# Side-chain swaps in a minibinder against a DUF86 protein

A cysteine, the only one in the target, lies among the largely nonpolar helical residues of the binding site. The target is a DUF86 domain-containing protein from Bacteroidales, possibly a single domain of it, and the binder is a 90-residue miniprotein. All structures and binding effects described here are computed, not measured.

Target sequence: MIFLASMDKVMVFNACVMRLQVIGEQVGKLLFLQPSPLSEYKEIPWLAIYDMRNLISHEYSNVDEQIVFTTIKNDLIELDKVITVLLNKYL

Starting binder: MVNEEDEPISIEEIKKLAEAIASSEDFEEYAEEYERIVDRLLRKYARGELSDEQLRLLYVLQLLYLGYLYRKNKRIGRKIEEEFGGGENQ

Modelled complex:
Amino acid sequence: MIFLASMDKVMVFNACVMRLQVIGEQVGKLLFLQPSPLSEYKEIPWLAIYDMRNLISHEYSNVDEQIVFTTIKNDLIELDKVITVLLNKYL
Amino acid sequence: MVNEEDEPISIEEIKKLAEAIASSEDFEEYAEEYERIVDRLLRKYARGELSDEQLRLLYVLQLLYLGYLYRKNKRIGRKIEEEFGGGENQ
């Protein structure tokens, strides 16, 4: 059943790409509210995260797996801390 | 007096939903309620009818959902990095 390990990798990659699109859409819903809860934390490239879904869908046939993994690792890795700070502010 | 045109949104119910989402990894059990409440809040927002407290609750709900999406994606990204990189990622 060695083929199943390879299929699992492909499924995880596709799920990750689909999740990036959903994350970007959700960031947009927050970013474009007035006032936006995101406007005070410019350390995070919110607009780039929002546009990430457009980048993936436009260049998917040429996208290297390393580019997708790097985007997930680098652009999204700090979001949890910022989301926690924002939640503490508004709760 | 309250106008019957607006559907009441219970502050306590929204806070209870937010706590459930924050403490649970089963967002899917709350997805329909989340979508219904957020859709109502967004419609009031578009009409300029959202109170400050309702706007704060809209922020909280949408931030909680973003946090859920992020944590789910972070687990997947870590698995991909471990399987793909094997220590060397360049």

Binder helix 3 supplies most of the starting interface, running from target Leu33 and Tyr90 at one end, past Ile23 and Cys16, to Lys9 at the other. Each step makes one or more swaps in the template, meaning the best design so far, and is compared with it.

## 1. Y45F/K72L

Think of Y45F/K72L as a predicted downgrade to binding. In binder helix 2, Phe45 still rests against target Leu33 but lacks the hydroxyl for Tyr45's hydrogen bond to the target Gln34 backbone. In helix 3, Leu72 keeps contact with target Arg19 while removing a nearby like charge. The lost hydrogen bond may outweigh that relief, although the swaps are not tested separately. Neither is kept.

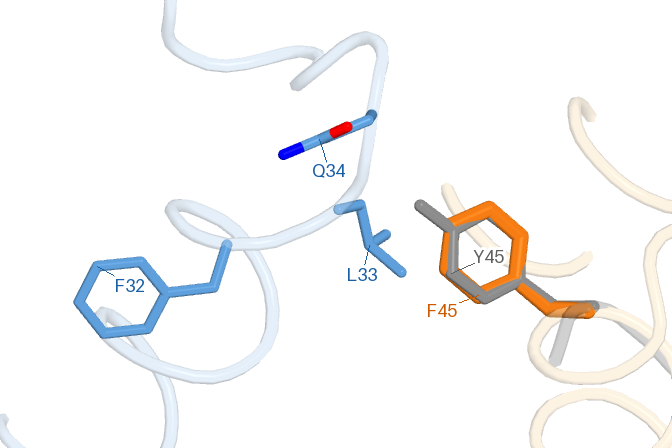
Y45F beside target Phe32, Leu33 and Gln34, with the old side chain gray, the new one orange and target residues blue. Throughout, dashed lines are the polar contacts of just the one model drawn; some don't hold up in repeat predictions, and the text doesn't count them.

## 2. L58F

The L58F variant is predicted to bind less strongly. Either side chain at this helix 3 position touches target Leu33, so the ring finds no new partner. Binder Gln62 also loses its backbone hydrogen bond to target Gln26, and binder Leu66 leaves target Leu30. The extra bulk may disturb how the helix sits, and Leu58 stays.

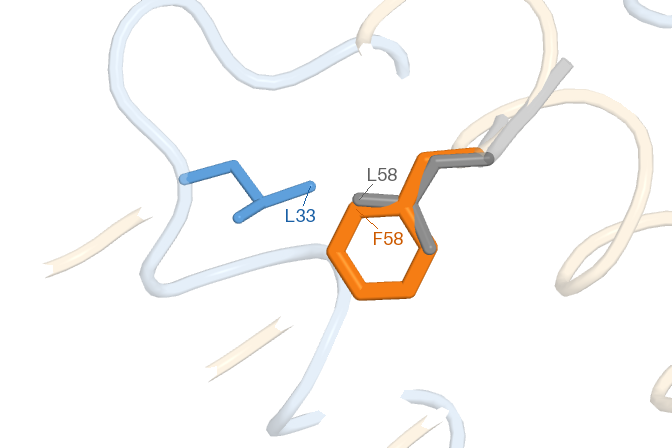
L58F beside target Leu33.

## 3. L69M/Y70F

For L69M/Y70F, modelled binding stays about level with the template. Binder Met69 keeps target Val22 and Ile23, exchanging Gln26 for Arg19. Binder Phe70 gives up the tyrosine's hydrogen bonds to the backbone of target Leu76 and Ile77, but adds contact with Ile23 and Ile83. Nonpolar gains may offset the polar losses. The template is unchanged.

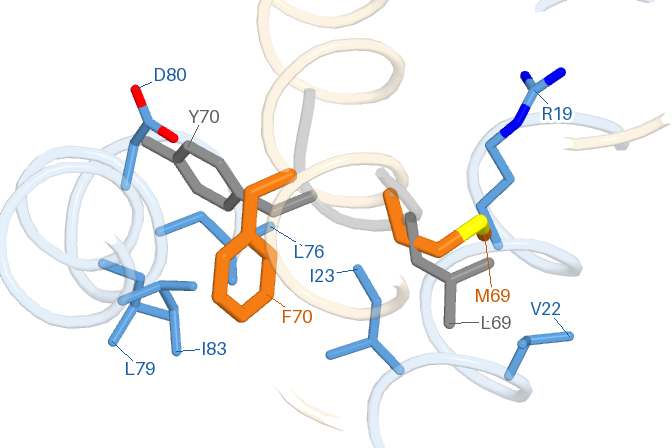
L69M/Y70F among target Arg19, Val22, Ile23, Leu76, Leu79, Asp80 and Ile83.

## 4. L63I/E81D

Relative to the template, L63I/E81D seems to leave predicted complex formation about the same. Binder Ile63 fits the same hydrophobic patch as leucine, formed by target Leu30, Leu86 and Leu87, and also reaches Ile83. The shorter Asp81 loses the salt bridge that binder Glu81 makes with target Lys73. These effects may be small or may cancel, and neither swap is adopted.

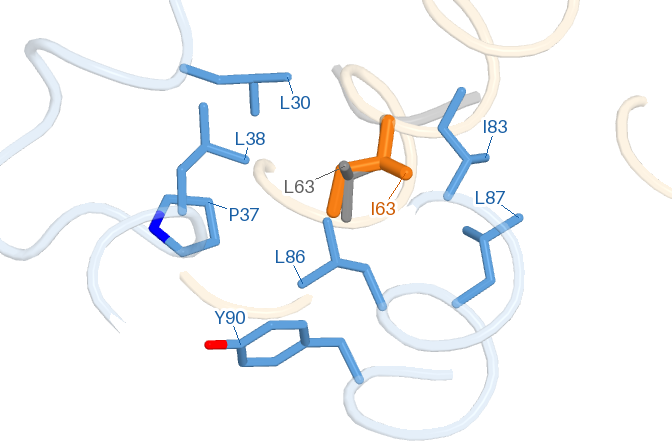
L63I among target Leu30, Pro37, Leu38, Ile83, Leu86, Leu87 and Tyr90.

## 5. N73W

Think of N73W as an upgrade to predicted binding. Asn73, in binder helix 3, touches only target Arg19 and Ile23. Tryptophan retains both and extends to target Cys16, Leu20, Ile72, Lys73 and Leu76. The broad indole ring probably fills a largely hydrophobic hollow that the small, polar asparagine leaves open. This variant becomes the template.

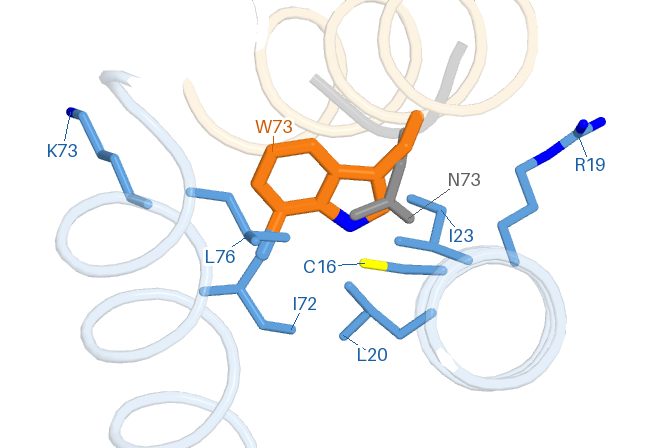
N73W among target Cys16, Arg19, Leu20, Ile23, Ile72, Lys73 and Leu76.

## 6. L64F/E81Y

The L64F/E81Y variant is expected to bind about as strongly as the template. Binder Phe64 keeps target Leu87 and adds Leu91. Binder Tyr81 trades the salt bridge to target Lys73 for contact with Phe69 and Ile72 and a hydrogen bond to the Phe69 backbone. The added aromatic surface brings no clear net gain, so both swaps are dropped.

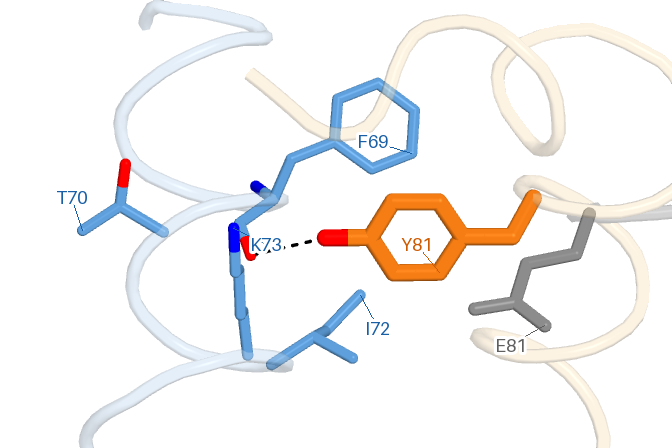
E81Y beside target Phe69, Thr70, Ile72 and Lys73.

## 7. L42E

With L42E, computed binding remains essentially unchanged. Leu42, in binder helix 2, only grazes target Leu33, and glutamate only grazes target Lys29. The opposite charges form no salt bridge, and the position is probably too peripheral to matter much. Leu42 is retained.

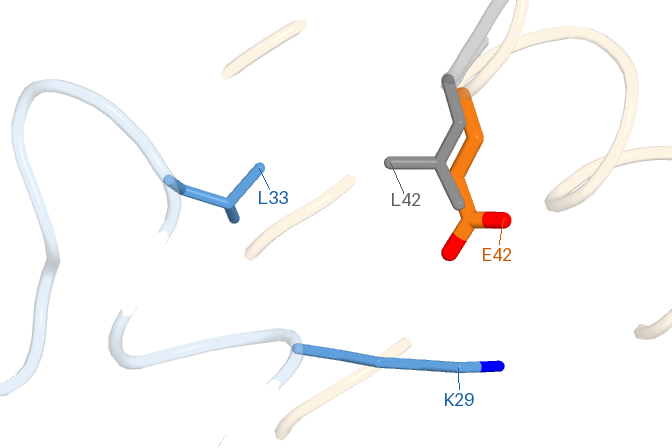
L42E near target Lys29 and Leu33.

## 8. V60P/Q62F

Relative to the template, V60P/Q62F appears to leave modelled complex formation largely unaffected. Binder Pro60 touches target Tyr90 and Leu91, as valine does. Binder Phe62 preserves the backbone hydrogen bond to target Gln26 and spreads from Leu30 to Lys29 and Leu33, while binder Leu66 loses target Leu30. Proline often strains a helix and could mask a benefit from the ring, but the pair cannot settle this. The template stands.

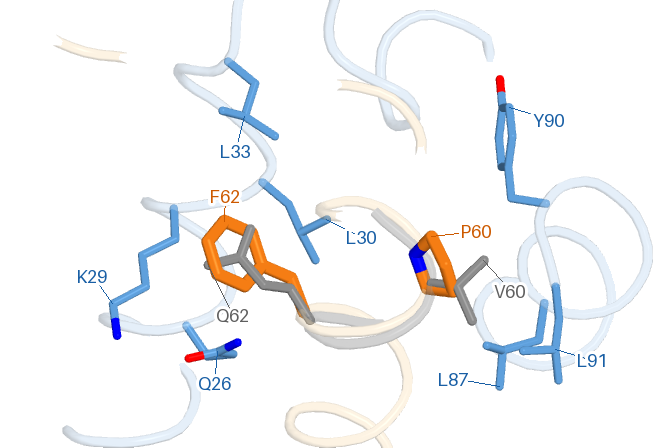
V60P/Q62F among target Gln26, Lys29, Leu30, Leu33, Leu87, Tyr90 and Leu91.

## 9. E83D/F84Y

Think of E83D/F84Y as neutral for predicted binding. At the far end of binder helix 3, Glu83 has no stable partner in this template, and aspartate merely brushes target Lys9. Binder Tyr84 lies against that lysine just as phenylalanine does, with no new hydrogen bond. Neither conservative swap is carried forward.

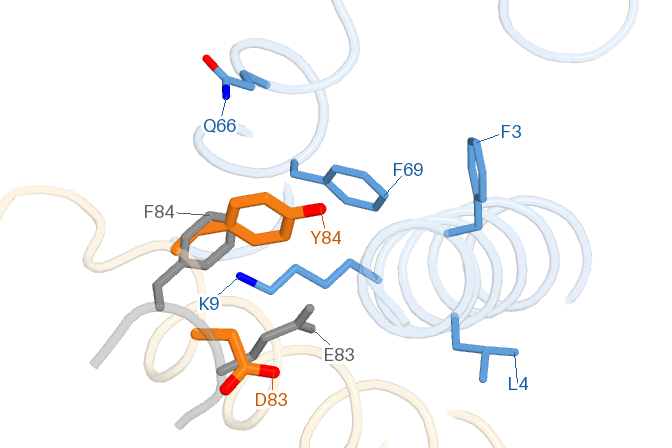
E83D/F84Y near target Phe3, Leu4, Lys9, Gln66 and Phe69.

## 10. E83Q

The E83Q variant probably binds about as strongly, according to the model. Binder Gln83 settles against target Lys9, where glutamate has no lasting contact. Removing the negative charge makes little difference, which suggests that this edge of the interface contributes little. Glu83 remains.

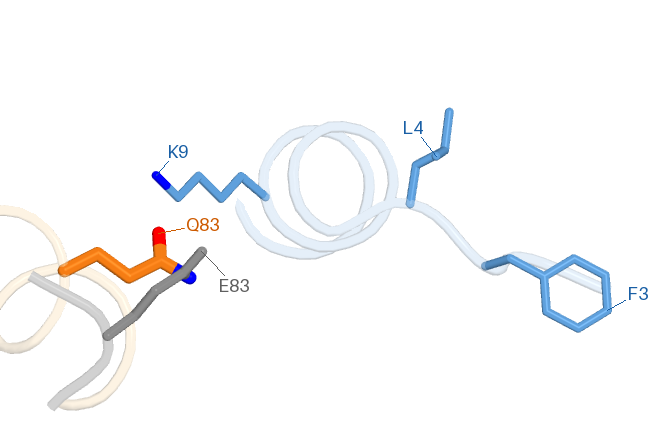
E83Q near target Phe3, Leu4 and Lys9.

## 11. K72R/E81R

For K72R/E81R, predicted binding holds near the template's level. Binder Arg72 still places a positive charge close to target Arg19. Binder Arg81 loses the salt bridge to target Lys73 without finding another partner, and binder Trp73 and Ile80 lose touch with target Cys16. The contacts do not explain why these losses cost so little. Both swaps are set aside.

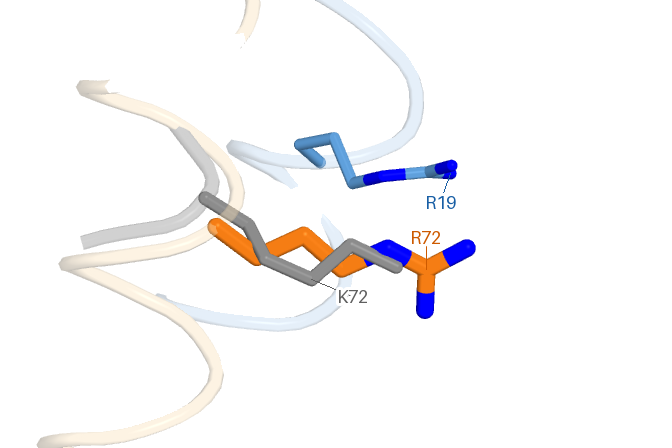
K72R beside target Arg19.

## 12. Y59A

Relative to the template, Y59A is predicted to disfavor complex formation. Tyr59, in binder helix 3, contacts target Leu33, Pro37 and Tyr90 and hydrogen-bonds to the backbone of Pro35. Alanine retains Pro37 and Tyr90 but loses the other interactions, and binder Leu58 also parts from target Leu33. The tyrosine's reach and hydroxyl probably secure this target loop, and it stays.

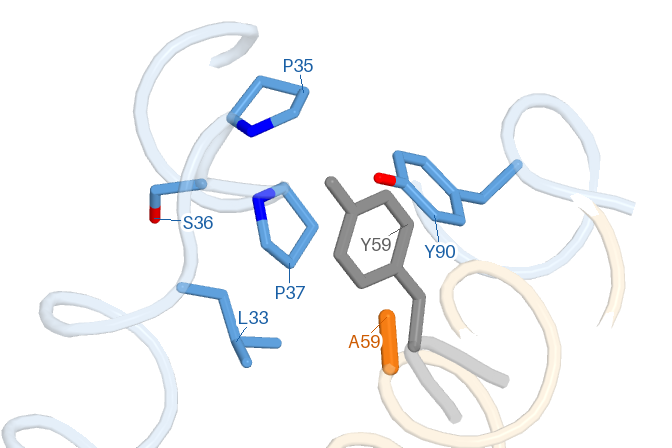
Y59A among target Leu33, Pro35, Ser36, Pro37 and Tyr90.

## 13. V60A/Q62L

Think of V60A/Q62L as a computed upgrade to binding. Binder Ala60 keeps target Leu91 but releases Tyr90. Binder Leu62 retains the backbone hydrogen bond to target Gln26 and contact with Leu30, and adds Lys29. Binder Tyr34, in helix 2, gains a hydrogen bond to target Gln26.

Leucine may suit target Leu30 and the aliphatic stem of Lys29 better than glutamine does, and both new residues favor helices. Neither swap can be credited alone. Together with Trp73, they form the new template.

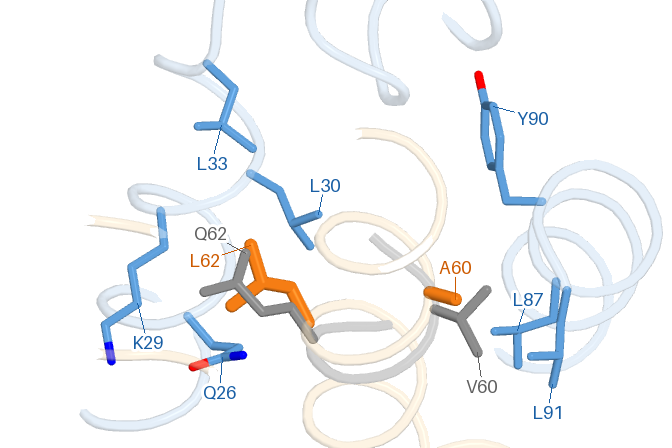
V60A/Q62L among target Gln26, Lys29, Leu30, Leu33, Leu87, Tyr90 and Leu91.

## 14. Y65K

The Y65K variant is expected to bind with similar strength. Lysine at this helix 3 position lies against target Gln26, as tyrosine does. Its methylene chain apparently substitutes for the ring in this modest contact. The template keeps Tyr65.

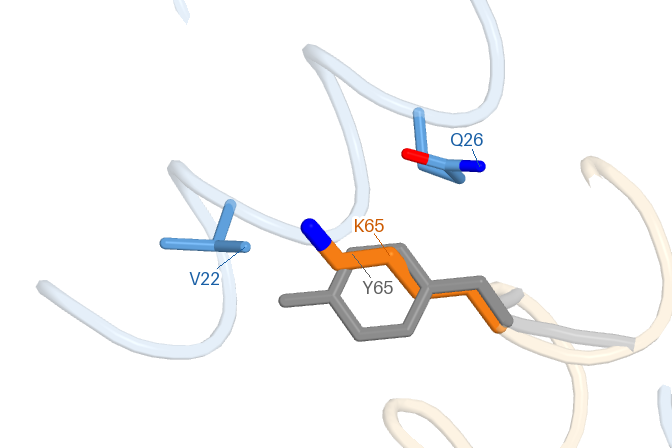
Y65K beside target Val22 and Gln26.

## 15. L62W

With L62W, modelled binding deteriorates relative to the template. Binder Trp62 maintains the leucine's interactions with target Gln26, Lys29 and Leu30 and also reaches Leu33. However, binder Leu58 loses target Leu33, and the hydrogen bond from binder Tyr34 to target Gln26 disappears. Phenylalanine reaches Leu33 in step 8 without displacing Leu58, so the larger indole may crowd its neighbors. Leu62 stays.

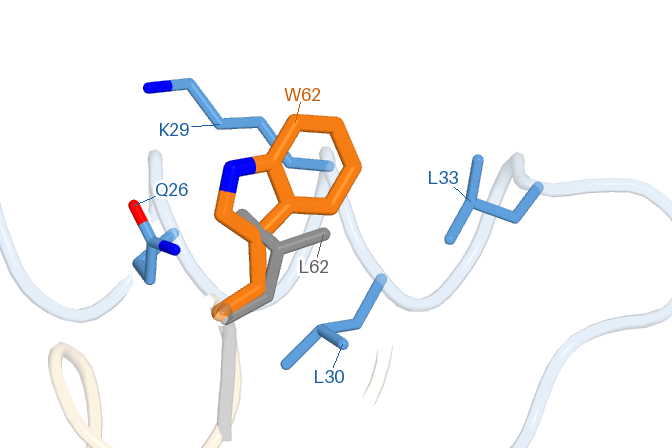
L62W among target Gln26, Lys29, Leu30 and Leu33.

## 16. E19R/Y65K

Relative to the template, E19R/Y65K seems to leave computed complex formation much as it is. Position 19, in binder helix 1, has no persistent target contact with either charge. Binder Lys65 again touches target Gln26 and now also lies near the like charge of target Lys29, without an evident net penalty. Neither swap is kept.

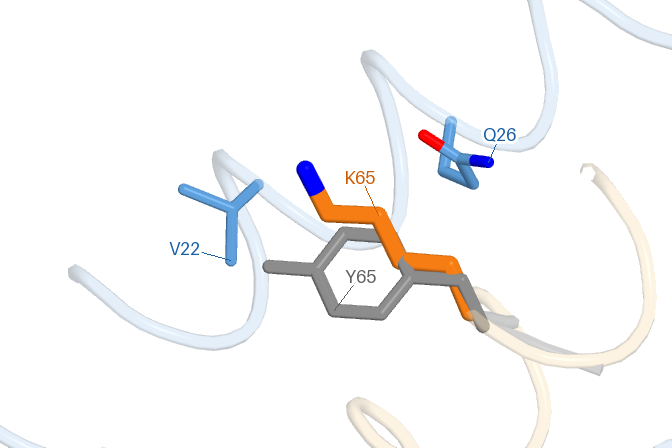
Y65K beside target Val22 and Gln26.

## What the predictions favor

The best design is the template from step 13, carrying V60A/Q62L/N73W. It is predicted to bind better than the starting design, and its interface is modelled with confidence.

Final binder: MVNEEDEPISIEEIKKLAEAIASSEDFEEYAEEYERIVDRLLRKYARGELSDEQLRLLYALLLLYLGYLYRKWKRIGRKIEEEFGGGENQ

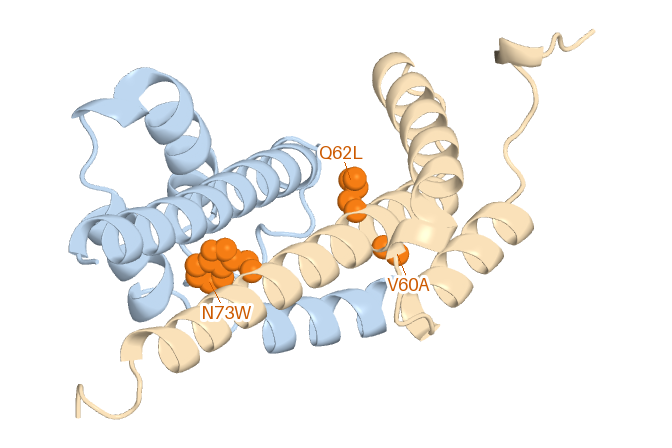
The final complex, with the target pale blue, the binder pale orange and side chains that differ from the start shown as orange spheres.

The predictions favor a helix that presents a hydrophobic face to this target. Binder position 73 benefits from a large aromatic side chain, tryptophan, against target Cys16, Leu20, Ile23 and Ile72. Binder Leu63, Leu66 and Leu69 supply aliphatic contact along the stretch spanning target Ile23, Leu30 and Leu87. Leucine at binder position 62 is favored in combination with a small alanine at 60.

At the target loop from Leu33 to Pro37, the models favor tyrosine at binder position 59 and, less certainly, at 45, each combining a ring with a hydrogen bond to the target backbone. The final model also shows salt bridges from binder Arg71 and Lys74 to target Asp80, which go untested, and from binder Glu81 to target Lys73, which appears replaceable. Binder positions 19, 42, 65 and 83 tolerate the changes in charge tried.

The predictions argue against trimming binder Tyr59 to alanine and against extra bulk near target Leu33, whether phenylalanine at binder position 58 or tryptophan at 62. Larger side chains appear useful where the target has room for them without unsettling neighboring contacts.